# Mutations in a minibinder against carboxymuconolactone decarboxylase

The target is carboxymuconolactone decarboxylase from Pseudomonadota.

Target sequence: MQRFTLQTAESAPEKSRPALKALEEKFGFLPNVMATMANNPVLLNGFVSSFGSFHGGSFDEIEKQVLLLTNAVTIKCPWTVAAHSTFAIEDGIAESEVKAIRDGRLPTDPKYAALSALTRALIENKGNVSDADIDAFTSAGYSEAQILEVVTGVGVSTMAATTTNMAGTPIEERFQPQAWSPAAVIAA

Starting binder: MKYNKYEAQMFLWFFIRQFKHAKKKDKKKIYKKFLKFLKKTTDKDMKKKIKKQARKFKKALKK

Folding the sequences together gives this model.
Amino acid sequence: MQRFTLQTAESAPEKSRPALKALEEKFGFLPNVMATMANNPVLLNGFVSSFGSFHGGSFDEIEKQVLLLTNAVTIKCPWTVAAHSTFAIEDGIAESEVKAIRDGRLPTDPKYAALSALTRALIENKGNVSDADIDAFTSAGYSEAQILEVVTGVGVSTMAATTTNMAGTPIEERFQPQAWSPAAVIAA
Amino acid sequence: MKYNKYEAQMFLWFFIRQFKHAKKKDKKKIYKKFLKFLKKTTDKDMKKKIKKQARKFKKALKK
């Protein structure tokens, strides 16, 4: 059962329509998470602001997908795992590394491992991470400022993951090859 | 319609991804849409970023 219908630029509440129209017109598609969020423009516009802020930050595209995929797995969100697995592979992350993260393991690159570890720790401990957790991240070569940038990414990813989990947002065809479930991690 | 800086940053991310993965013939169409996106962007810092990216796309089309 889908409590919130997938909105379009025509069906959405008026304040959601500008963002949806722009996405449909420019790209010919609308990600299902945003079609879901559009049921309430407060959520959609908050997500767009957070998305833009995070993606305009200092992390490169590989680091962004390592963070976002780690968040998705940690929250146990099938939609965000499928989407960020797809984007990670498109960005050139080896499929074995994507599988490691999907299975709840760290990537092999030490810097990406530190980023993934801090991301998981922040979510699992609800922000109550130790100085040792933070020092491991900065010792891997990240700045003090980037600690808070990880928090920005956790925020944007959690907004998407919470929405899609709660709403039962369907996984679109593009992301289906990377479908995933939390039961697979537990059973393995 | 005008785009605030966060909308513009989101659209920039989508355009870069779309252009990167498009076939050569489709890259020209994406570039045309990107120039229209630049025209609609009013935030000064984002307009500068988008102009810089437009030059990168133009160079890539010459290959």

Nothing here is measured in a lab: every structure and outcome is a computational prediction.

## I16K and H21N

The I16K/H21N mutant is a better predicted binder than the starting design. In binder helix 1, N21 keeps the packing of H21 against target E90 and adds a hydrogen bond to it. Position 16 has no stable contact before or after, while binder K20 gains a salt bridge to target D91. Better polar pairing with this acidic patch may explain the gain, though neither mutation is tested alone. This mutant becomes the parent.

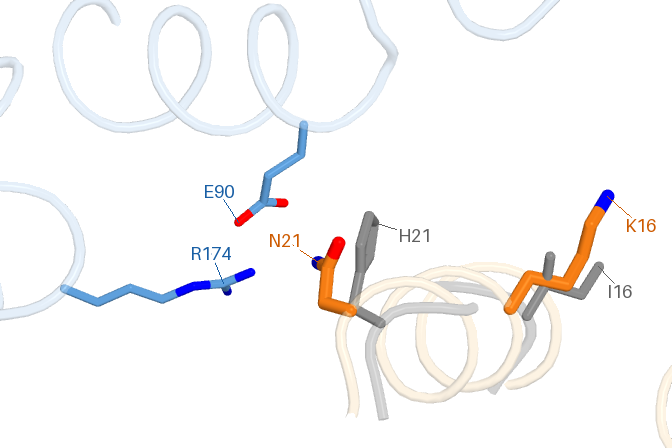
H21N and I16K with target E90 and R174, showing old side chains in gray, new ones in orange and target residues in blue. These views use one predicted model apiece and draw its polar contacts as dashes; a bond that most other predictions lack is treated as absent in the text.

## F14D and K49Q

F14D with K49Q gives a much poorer predicted binder than the parent. Binder F14 lies against target L23, F27, F29 and P31. Aspartate retains only F27 of these and forms a salt bridge with target K26, probably too little compensation for placing a charge by a hydrophobic patch. K49Q, in helix 3, removes a marginal contact with target G56. Both are discarded.

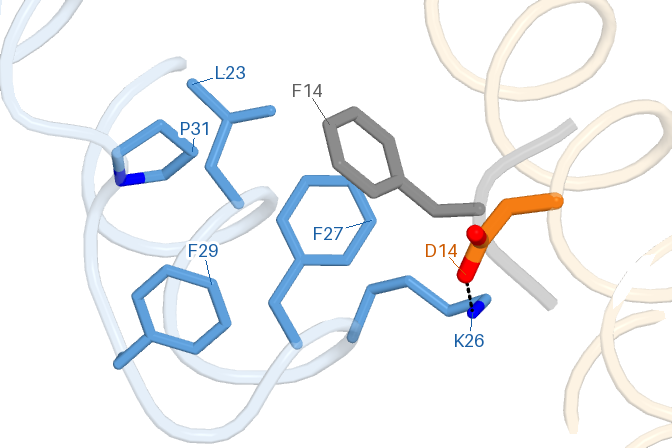
F14D with target L23, K26, F27, F29 and P31.

## E7N and Q9H

Together, E7N and Q9H in helix 1 make a far poorer predicted binder. Position 7 grazes target V48 either way, and H9 keeps target G52 and G56 but loses H55. Binder Y3 also loses its hydrogen bond to target K26, and binder Y6 loses packing. These changes do not clearly explain so large a drop. The parent is retained.

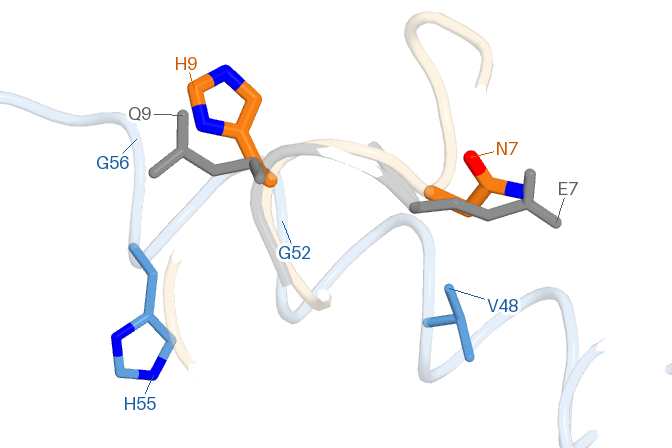
Q9H and E7N with target V48, G52, H55 and G56.

## Q9H, F11W, W13I and N21H

The mutant carrying Q9H, F11W, W13I and N21H is a much poorer predicted binder and is dropped. It cannot be placed reliably on the target, so only the parent's contacts offer clues. Binder F11 sits against target A22, L23, K26 and F27, where tryptophan may fit badly. Binder W13 hydrogen-bonds to target H55 and E61, which an isoleucine side chain cannot do.

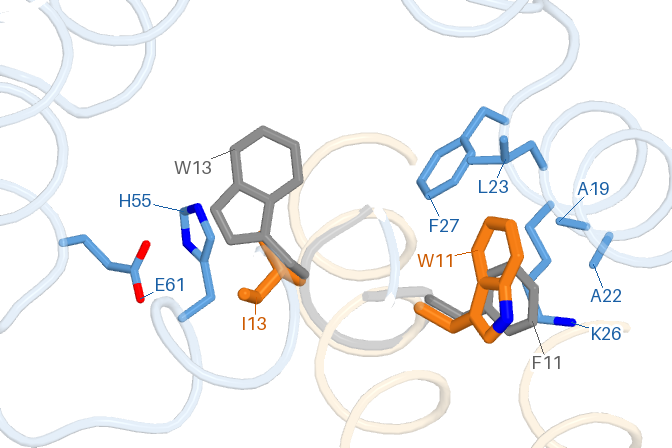
F11W and W13I with target A19, A22, L23, K26, F27, H55 and E61.

## Q9E and F14M

Q9E with F14M yields a better predicted binder. Binder E9 keeps target G52 and G56 but loses H55, as H9 does, so that contact appears dispensable. Binder M14 holds target L23 and F27 while giving up F29 and P31, and binder E7 now packs against target V48. Unlike aspartate, methionine keeps position 14 hydrophobic, but the contacts do not explain the improvement. Both mutations enter the parent.

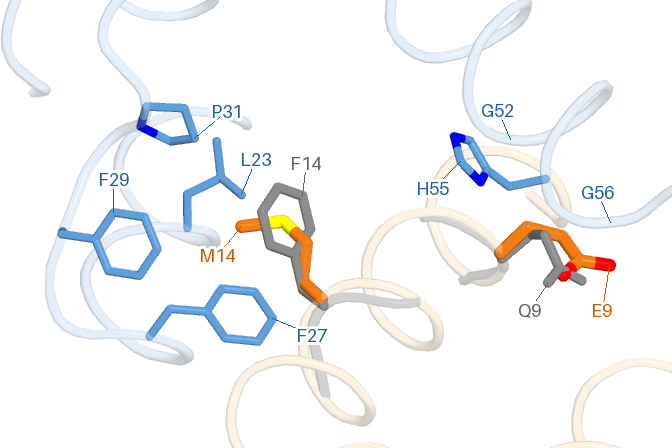
F14M and Q9E with target L23, F27, F29, P31, G52, H55 and G56.

## F11Q and M14Q

With F11Q and M14Q, the design is a far poorer predicted binder. Its position on the target is uncertain. In the parent, both side chains cover target L23 and F27, and polar amides are probably ill suited to that nonpolar surface. Neither mutation is kept.

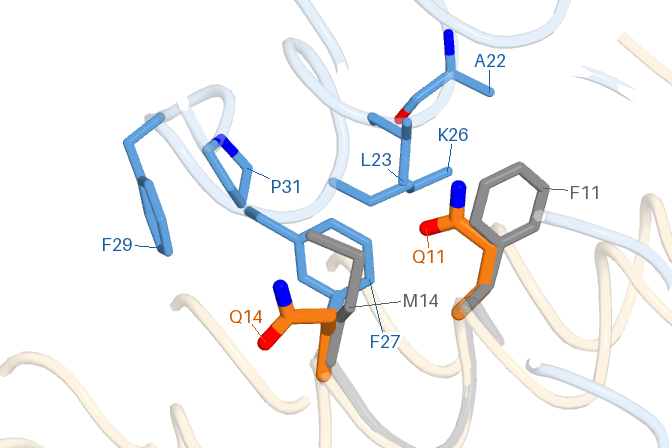
F11Q and M14Q with target A22, L23, K26, F27, F29 and P31.

## M10F and W13F

M10F and W13F produce a much poorer predicted binder, so the parent stands. In helix 1, F10 keeps the methionine's contacts with target M34, V48 and F51 and adds L23. Binder F13 still meets target F51, H55 and F87, but the hydrogen bonds to H55 and E61 disappear with the tryptophan. The cost could come from those bonds, the rigid ring at position 10, or both.

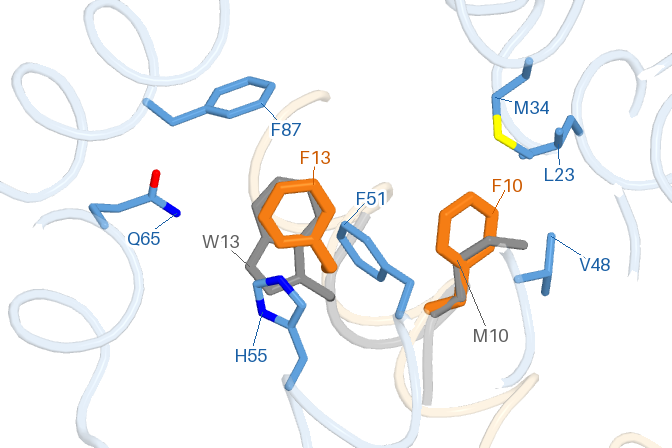
M10F and W13F with target L23, M34, V48, F51, H55, Q65 and F87.

## F11M and M14L

The F11M/M14L mutant is a far poorer predicted binder and is set aside. Both positions remain hydrophobic and still touch target F27, yet both lose target L23. Binder Y3 also lets go of target K26. This suggests that the patch requires shape and reach as well as nonpolar character.

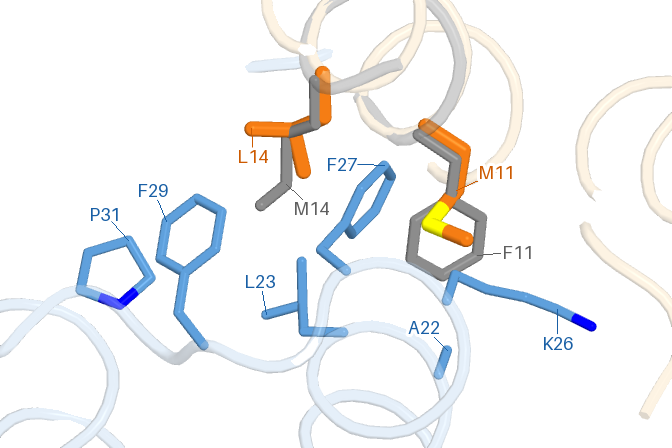
F11M and M14L with target A22, L23, K26, F27, F29 and P31.

## E7R and R17W

Combining E7R and R17W gives a much poorer predicted binder, with no dependable model of the complex. In the parent, helix 1 residue R17 rests on target F87 and forms salt bridges with E90 and D91, which neutral tryptophan cannot replace. E7R reverses a charge beside target V48 and may also contribute. The parent is unchanged.

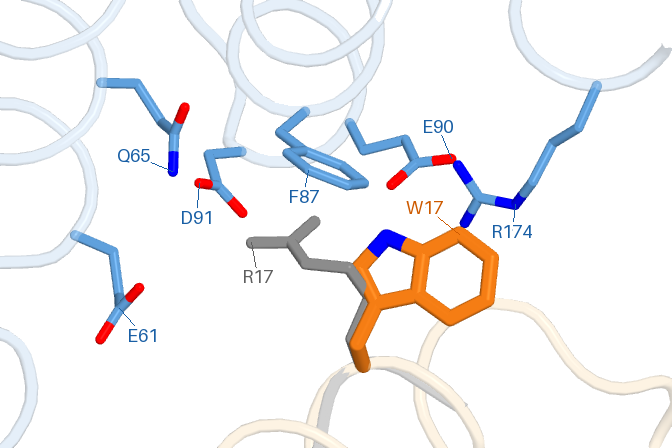
R17W, laid onto the parent's pose, with target E61, Q65, F87, E90, D91 and R174.

## E7P, F11Q, K20R and K33E

E7P, F11Q, K20R and K33E together make a far poorer predicted binder, and none is retained. No reliable binding geometry emerges. Proline may distort helix 1, and F11Q again removes the ring covering target L23 and F27. K20R preserves the charge that pairs with target D91, whereas K33E, in helix 2, puts an acid near target E25. Their effects cannot be separated.

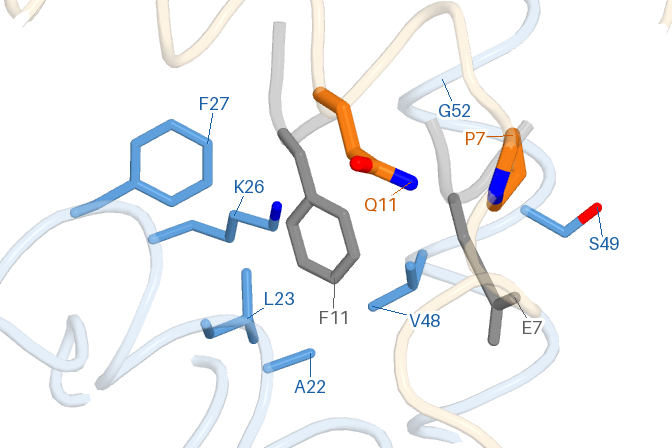
F11Q and E7P with target A22, L23, K26, F27, V48, S49 and G52.

## M10F and M46L

The M10F/M46L mutant is a much poorer predicted binder and is discarded. Binder F10 again adds target L23 to M34, V48 and F51, while position 46, in helix 3, has no stable target contact. A second large drop with M10F, now with W13 intact, suggests that a ring fits here less well than flexible methionine despite touching more. An effect of M46L on the binder's fold remains possible.

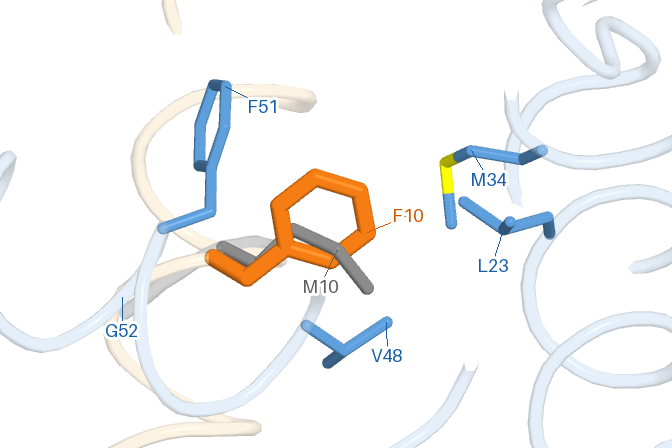
M10F with target L23, M34, V48, F51 and G52.

## N4D, Y6N, Q18H and T41V

Introducing N4D, Y6N, Q18H and T41V gives a better predicted binder. In helix 1, N6 keeps the tyrosine's packing against target S49, G52 and S53 and adds hydrogen bonds to S49 and the S53 backbone. Binder H18 stays against target F27 but loses the glutamine's bond to its backbone. Loop positions 4 and 41 make no lasting target contact. A small amide matching the serines is a plausible, though not isolated, cause. All four mutations pass into the parent.

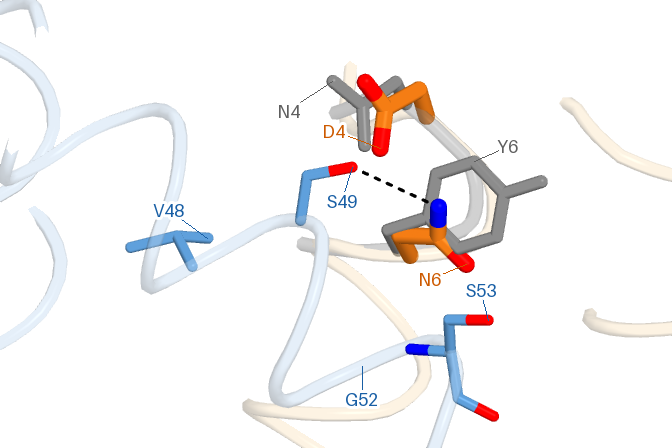
Y6N and N4D with target V48, S49, G52 and S53.

## F11N and M14Y

F11N with M14Y results in a far poorer predicted binder, and the parent is kept. Binder N11 hydrogen-bonds to target K26 but abandons A22, L23 and F27. Binder Y14 retains target L23 and F27 and adds P31. The lost hydrophobic cover at position 11 probably outweighs these additions, although tyrosine may carry its own cost.

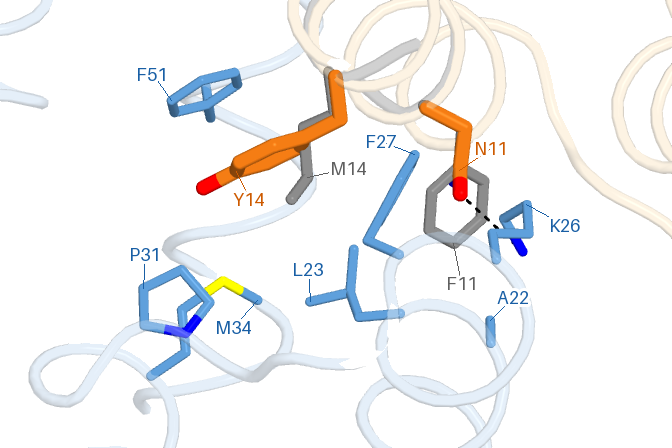
M14Y and F11N with target A22, L23, K26, F27, P31, M34 and F51.

## F15L and K33L

The F15L/K33L mutant is a poorer predicted binder and is not carried forward. In helix 1, F15 spans target K26 and F27, whereas leucine reaches only K26. In helix 2, L33 packs against target E25 but lacks the lysine's hydrogen bond to that residue's backbone. Either loss could matter.

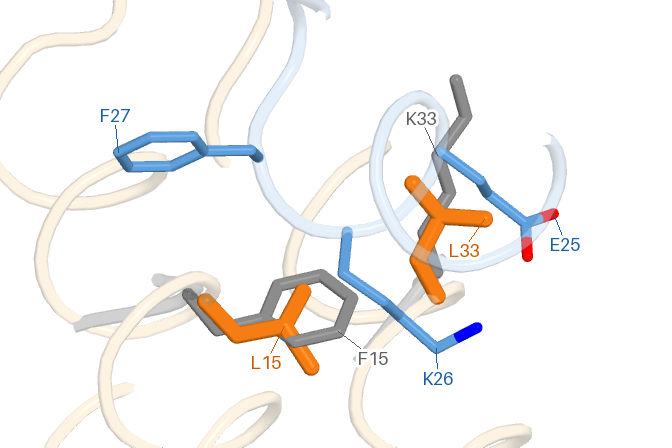
F15L and K33L with target E25, K26 and F27.

## F15L and K16R

Pairing F15L with K16R also makes a poorer predicted binder, leaving the parent in place. Binder R16 gains a salt bridge to target E61, but binder L15 again misses target F27. Both F15L mutants also lose packing by binder Y3 and the bond from binder N6 to the target S53 backbone, which points to F15L as the likely cause.

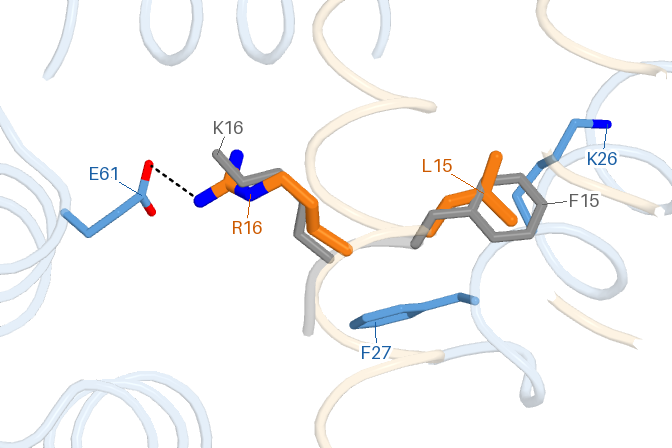
F15L and K16R with target K26, F27 and E61.

## The final design and what the target favors

The best design carries N4D, Y6N, Q9E, F14M, I16K, Q18H, H21N and T41V. It is a much better predicted binder than the start, and its interface is modelled with confidence.

Final binder: MKYDKNEAEMFLWMFKRHFKNAKKKDKKKIYKKFLKFLKKVTDKDMKKKIKKQARKFKKALKK

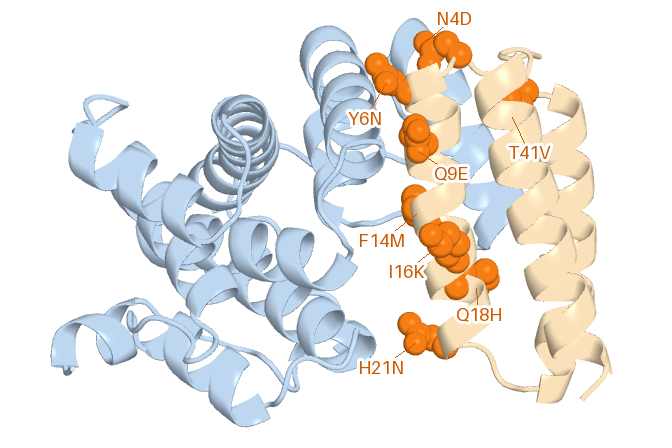
The final complex, with the target in pale blue, the binder in pale orange and side chains that differ from the start as orange spheres.

The predictions favor an interface carried by binder helix 1, with a hydrophobic center. They favor flexible M10 against target M34, V48 and F51, aromatic F11 and nonpolar M14 over target L23 and F27, and aromatic F15 against target K26 and F27. Binder W13 supplies both packing and hydrogen bonds around target H55.

At the edges, they favor polar partners: a small amide at position 6 for target S49 and S53, and R17, K20 and N21 for the acidic patch at target E90 and D91. From helix 2, K33 and K40 engage target E25.

The changes to avoid are polar residues at 11 or 14, a ring at 10, leucine at 15, histidine at 9, and replacement of F11, W13 or R17. Because every mutant combines mutations, each of these preferences is an inference.